Engineer: How does a binder grip a site where a few hydrophobic side chains sit among many glutamates? That is the problem posed by this bacterial BFD-like [2Fe-2S]-binding domain-containing protein.

Target: MLVCDCNDVMYDVIKEAVKKHGNNQEAIMEETEAGTVCECCLEVECDKVDLPLPLAIEKALEELAKT

Starting minibinder: GPPDYRIFIFIERKDGIYKADILLVDKDFSIVEKEKILVDSLEEAIEIGREKAEEMTKDFPEVVPLADEPLNENRYKIVYAVFEN

Modelled complex:
């Protein structure tokens, strides 16, 4: 599940970063490089990815809360 | 049971402008419906964001608030759980 097209960041990488940083998009971007070259995935309307970063973070938070 | 949909209201401040994205999202985190607004204050973004969320969910029998909180100085989040039955 692609989250960032320019740096080829997948959902599983975002989920691991959410474990460390919680709901901190800026820290997640810094660790994963998501949205640091192009900013498409920072917008919820981005059509170049499967799951834009704001929603990827929310999905990860929900999955982690269930464990 | 788990909600059938969620509403996300993501508010971001940039250059004195508040952008609110209002999203109706399904169980798979796919966007079913969306609106975007630009306003000059956080209070207005929240007020209009809630109004749009209410319009998106007016035909659903149960809508439950899950979050309404700042994330940092430039980000605010509102979340509702939405149930069809």
């Amino acid at each position: 599940m692609l989250v960032c097209d320019c740096n080829d960041v997948m959902y599983d990488v975002i989920k691991e970063a959410v474990k460390k940083h919680g709901n901190n998009q800026e820290a997640i971007m810094e660790e994963t490089e998501a949205g640091t070259v192009c900013e498409c995935c920072l917008e919820v309307e981005c059509d170049k990815v499967d799951l834009p970063l704001p929603l990827a973070i929310e999905k990860a938070l929900e999955e982690l809360a269930k464990t | 049971g788990p909600p059938d949909y969620r509403i996300f209201i993501f508010i971001e401040r940039k250059d004195g402008i508040y952008k609110a994205d209002i999203l109706l999202v399904d169980k798979d985190f796919s966007i079913v419906e969306k609106e975007k607004i630009l306003v000059d204050s956080l209070e207005e973004a929240i007020e209009i964001g809630r109004e749009k969320a209410e319009e998106m969910t007016k035909d659903f029998p149960e809508v439950v608030p899950l979050a309404d909180e700042p994330l940092n100085e430039n980000r605010y989040k509102i979340v509702y759980a939405v149930f069809e039955n």

Analyst: Every structure and outcome here is computed, with no experiment behind it. The binder meets the site with its strands and a loop. Each variant mutates the baseline, meaning the best binder so far.

Engineer: V32I and E69L alter strands 3 and 4, where neither residue steadily touches the target. Is predicted binding weaker or stronger?

Analyst: Probably neither, so the baseline stays. The new side chains also lack steady contact, which likely explains it.

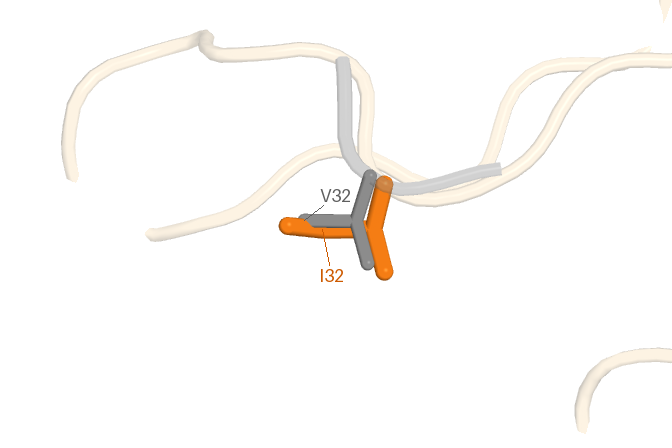
V32I, with the old side chain gray and the new one orange; target residues, blue in other close-ups, are too distant to appear. Here and below, any dashes link polar atoms that lie close in one sampled model; the text goes by what most predictions agree on, which may be fewer bonds.

Engineer: Binder Leu23, on strand 2, rests against target Val44 and Leu55, and binder Phe29, in the loop, against target Glu58, Lys59 and Glu62. Do L23V and F29Y hurt or help?

Analyst: They are predicted to help, and both enter the baseline. Tyr29 keeps the ring's contacts and adds a hydrogen bond to target Glu62. Val23 touches only Val44. Binder Val25 and Lys34 now meet target Leu55 and Glu45 respectively, while binder Ile31 leaves Val44. The hydrogen bond may contribute, but the two mutations cannot be credited separately.

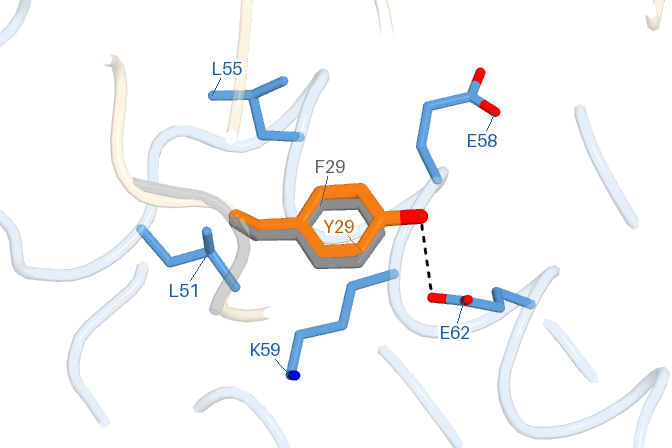
F29Y beside target Leu55, Glu58, Lys59 and Glu62.

Engineer: V23T replaces the valine touching target Val44. Which is expected to bind more tightly, variant or baseline?

Analyst: The baseline. Thr23 only grazes target Val44 and Leu55, binder Phe10 loses both, and binder Leu71 loses target Asn23. New contacts with target Glu45 and Gln25 do not compensate. Threonine resembles valine in shape, so its hydroxyl probably suits this hydrophobic patch poorly.

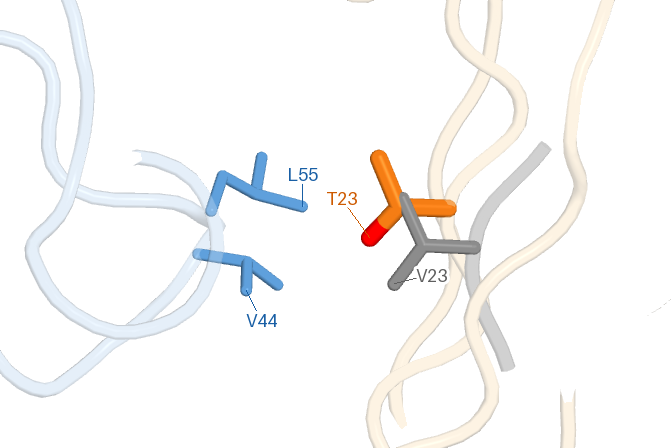
V23T beside target Val44 and Leu55.

Engineer: Binder Phe10, on strand 1, covers target Val44, Pro54, Leu55 and Glu58, while Lys34, on strand 3, meets target Glu45. Do F10E and K34R reduce the hold?

Analyst: Yes, the predicted hold falls sharply, and no reliable bound arrangement emerges. A carboxylate facing hydrophobic residues and a glutamate is a plausible cause, though K34R could share the blame.

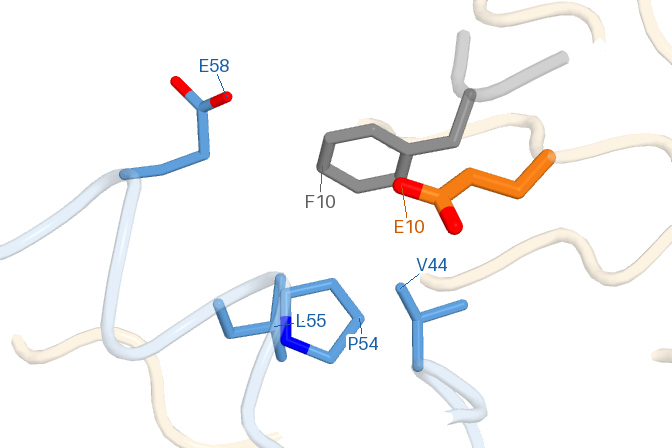
F10E with target Val44, Pro54, Leu55 and Glu58.

Engineer: Y29P removes the loop tyrosine lying along target Glu58, Lys59 and Glu62. Which way does binding move?

Analyst: Far downward, in the prediction. Pro29 touches target Leu51 and Lys59 but neither glutamate. Binder Asp28 gains a backbone hydrogen bond to Lys59, yet binder Phe8 and Lys77 lose their packing against target Leu55 and Glu58 respectively. Proline lacks the aromatic ring and hydroxyl, and may also reshape the loop.

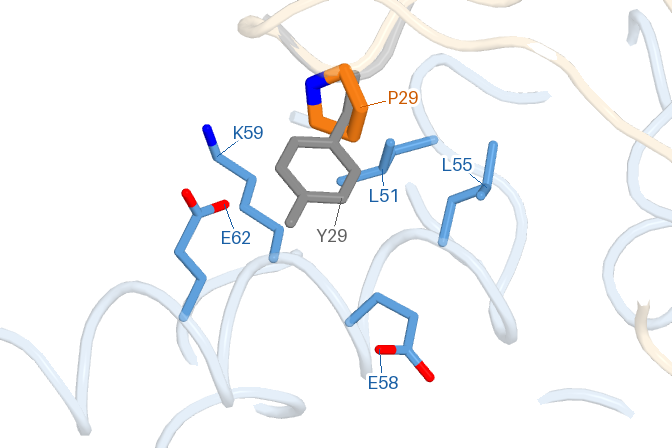
Y29P with target Leu51, Glu58, Lys59 and Glu62.

Engineer: F10M replaces the ring over the target's hydrophobic patch, and D28Y a loop aspartate that brushes target Lys59. Weaker or stronger?

Analyst: Roughly equal in predicted binding, so neither is kept. Met10 retains target Pro54 and Glu58 but not Val44 or Leu55, and binder Phe8 also loses Leu55. Tyr28 still only brushes Lys59. A flexible nonpolar side chain apparently serves at position 10, at least alongside D28Y.

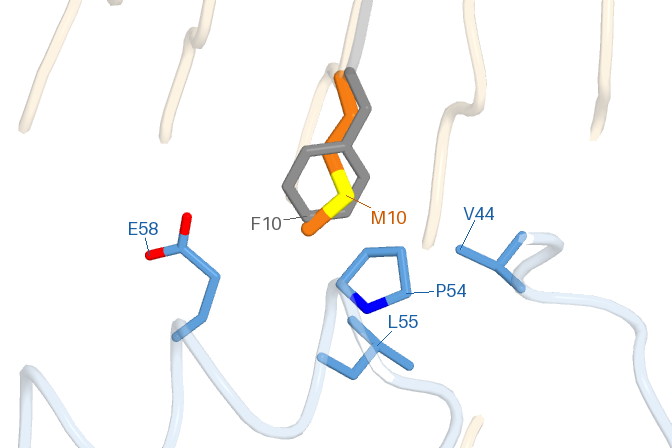
F10M with target Val44, Pro54, Leu55 and Glu58.

Engineer: Binder Arg6, on strand 1, forms a salt bridge with target Glu62. Does R6N, together with F10N at the hydrophobic patch, hurt or help?

Analyst: The pair hurts predicted binding badly, leaving no dependable placement on the target. The cause could be the loss of the salt bridge, the ring, or both.

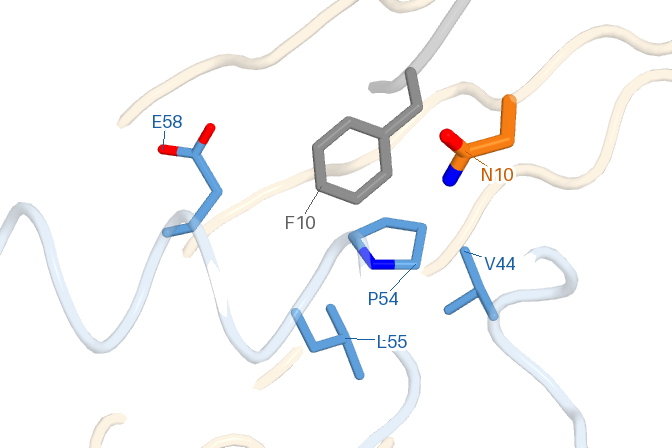
F10N with target Val44, Pro54, Leu55 and Glu58.

Engineer: Take R6N alone, replacing that partner of target Glu62. Which binds more tightly, variant or baseline?

Analyst: Neither; they are predicted to be equivalent, and the baseline stays. Asn6 hardly reaches Glu62, so the salt bridge seems dispensable. That points to F10N in the previous variant, probably because a small polar amide covers hydrophobic surface poorly.

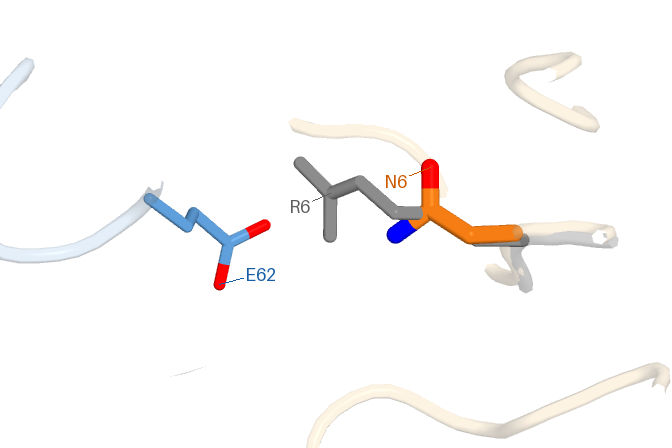
R6N beside target Glu62.

Engineer: F10N and Y29D replace two rings, one on the target's hydrophobic patch and one hydrogen-bonded to its Glu62. Is the hold reduced?

Analyst: Yes, the computed hold is greatly reduced, with no trustworthy bound structure. F10N is already suspect, and Asp29 would bring negative charge near target Glu58 and Glu62, though its own share is unknown.

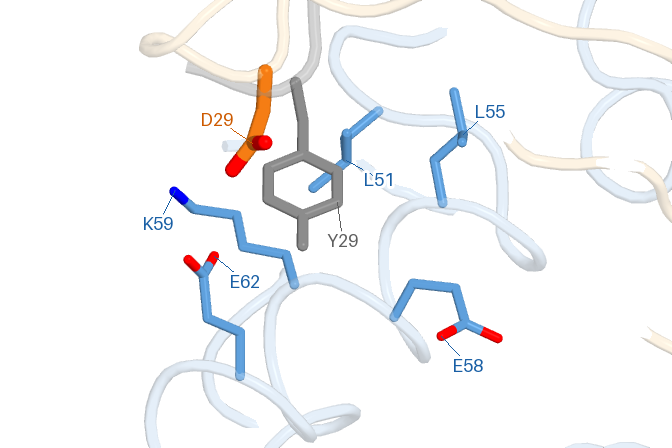
Y29D, overlaid on the earlier design's pose, with target Glu58, Lys59 and Glu62.

Engineer: R6F changes the arginine paired with target Glu62, and R50K a helix 1 residue without steady target contact. Where does binding go?

Analyst: Predicted binding stays flat, and neither is adopted. Phe6 leans on Glu62 without a salt bridge, and Lys50 makes no lasting contact. Again, position 6 appears not to need a charge.

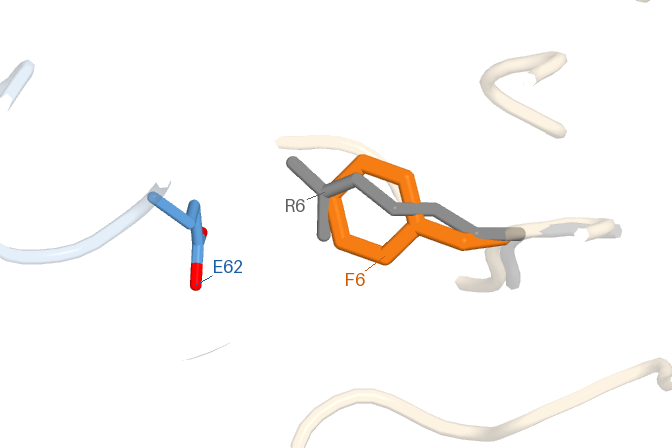
R6F beside target Glu62.

Engineer: Binder Lys77, on strand 5, lies against target Glu58 and forms a salt bridge with it. Would K77R bind more weakly or more strongly?

Analyst: More strongly, the prediction says, and it joins the baseline. Arg77 makes the same contacts, so they do not explain the gain. Its broad guanidinium group may meet the carboxylate with better geometry.

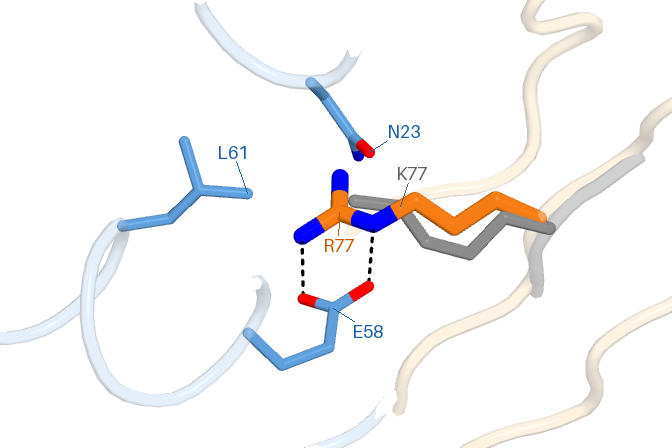
K77R with target Asn23, Glu58 and Leu61.

Engineer: L71V shortens a strand 4 leucine that touches target Asn23. Does it hurt or help?

Analyst: It hurts modelled binding, so leucine stays. Val71 scarcely reaches Asn23, and binder Asn72 loses its hydrogen bond to target Glu26. Leucine's length probably helps seat this part of the interface.

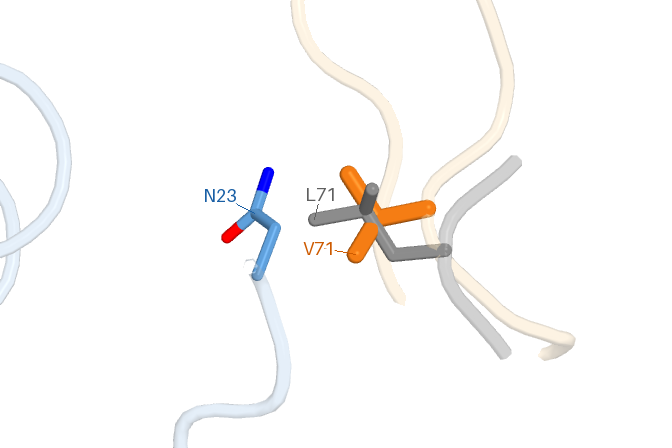
L71V beside target Asn23.

Engineer: Y29E replaces the tyrosine bonded to target Glu62. R75N replaces a strand 5 arginine that touches target Gln25 and forms a salt bridge with Glu26. Which binds more tightly, variant or baseline?

Analyst: The baseline, by a wide predicted margin. The variant has no credible docked position. Adding a negative charge while removing a positive one likely suits this acidic surface poorly, but the effects are not separated.

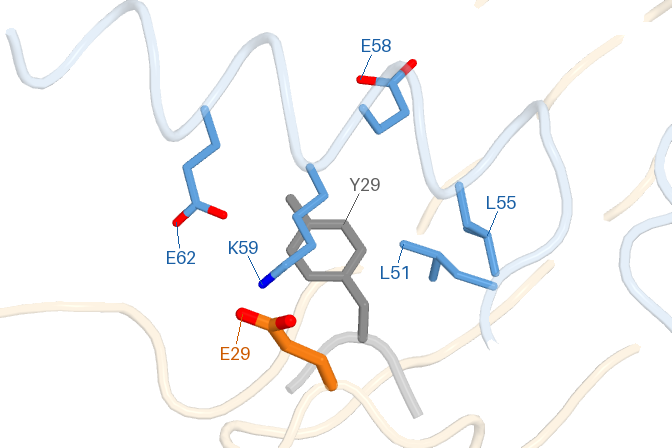
Y29E, overlaid on the earlier design's pose, with target Glu58, Lys59 and Glu62.

Engineer: R6K and K34H alter the residues resting on target Glu62 and Glu45 respectively. Do they reduce the hold?

Analyst: No, the predicted hold becomes firmer, and both are carried forward. Lys6 keeps the salt bridge but loses the packing, while His34 touches target Val44 as well as Glu45. Since position 6 has been tolerant, histidine's extra coverage is a plausible reason, though it is not tested alone.

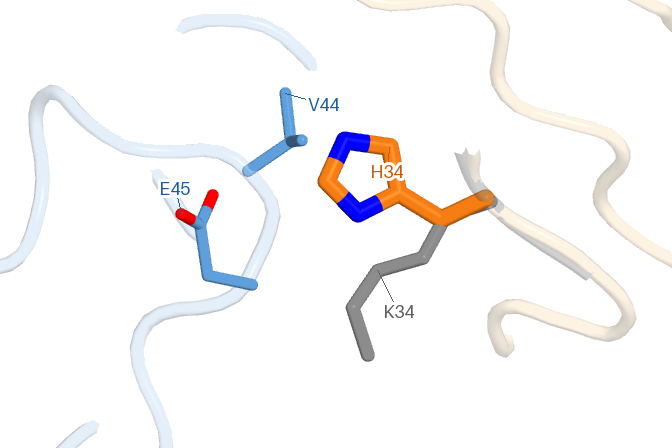
K34H beside target Val44 and Glu45.

Engineer: Y29L replaces the ring along target Glu58, Lys59 and Glu62, and R75K the arginine on target Gln25 and Glu26. Which way does binding move?

Analyst: Downward, as predicted, so the baseline stands. Leu29 touches only Lys59, and Lys75 keeps the Glu26 salt bridge without the packing. Binder Ile31 gains target Val44, while binder Val25 loses target Leu55. Both replacements cover less of the target, and either could account for the decline.

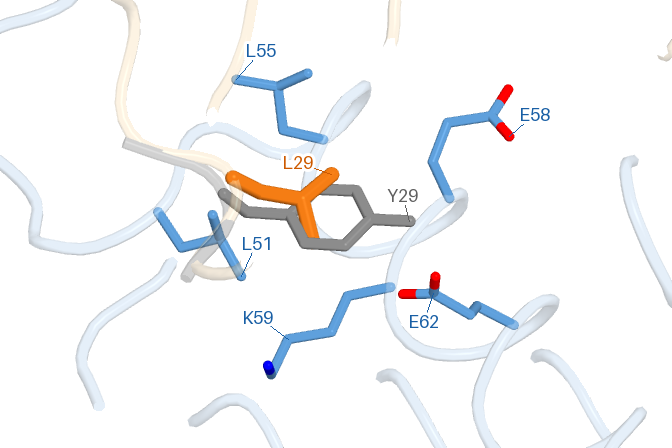
Y29L with target Leu55, Glu58, Lys59 and Glu62.

Engineer: V23L and H34K restore two starting residues. The valine touches target Val44, and the histidine touches Val44 and Glu45. Weaker or stronger?

Analyst: Weaker, by prediction, so neither is kept. Leu23 still meets Val44, and binder Tyr29 gains target Leu55, but Lys34 loses Val44 and only skims Glu45. That fits a useful role for histidine without excluding a cost from leucine.

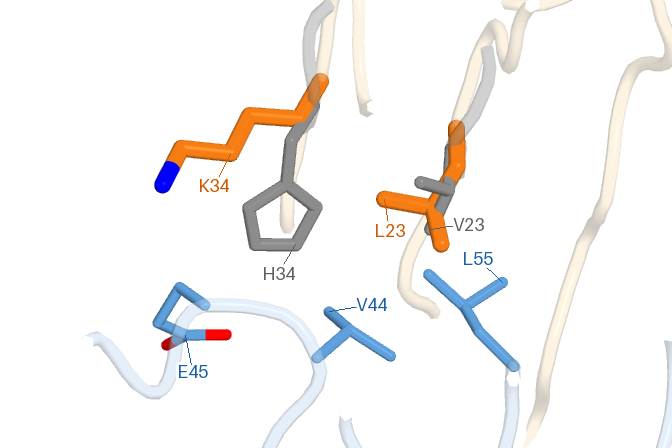
V23L and H34K with target Val44, Glu45 and Leu55.

Engineer: Which design is best overall?

Analyst: The one carrying R6K, L23V, F29Y, K34H and K77R. It is predicted to bind far better than the start, with a confidently modelled interface.

Final sequence: GPPDYKIFIFIERKDGIYKADIVLVDKDYSIVEHEKILVDSLEEAIEIGREKAEEMTKDFPEVVPLADEPLNENRYRIVYAVFEN

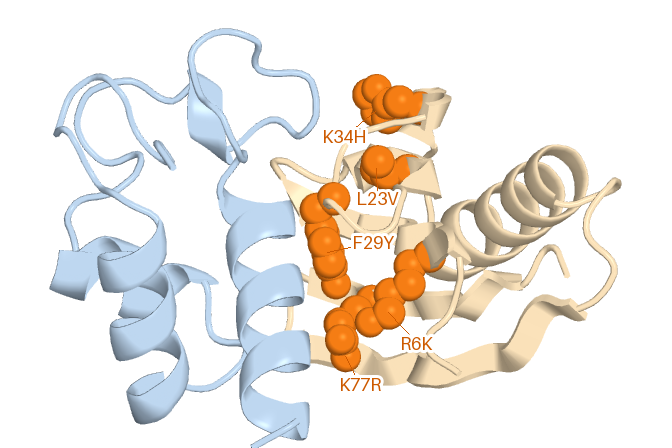
The final complex, with the target pale blue, the binder pale orange and side chains that differ from the start as orange spheres.

Engineer: What does this target want from a binder?

Analyst: The predictions favor nonpolar cover over target Val44, Pro54 and Leu55, supplied by binder Phe8, Phe10, Val23, Val25 and Ile31, with His34 alongside. Methionine may also serve at position 10. They favor tyrosine at binder position 29, lying along the target helix and bonding to its Glu62, and leucine's reach at position 71.

Around that core, they favor positive partners for the target's glutamates: binder Arg77 for Glu58 and, less certainly, Arg75 for Glu26. Binder Lys19 and Lys36 also form salt bridges, but their importance is untested, and position 6 accepts quite different side chains. They argue against polar or acidic residues at binder position 10, threonine at 23, valine at 71 and proline at 29. Acids and leucine at 29 also look unfavorable, though that rests on paired mutations.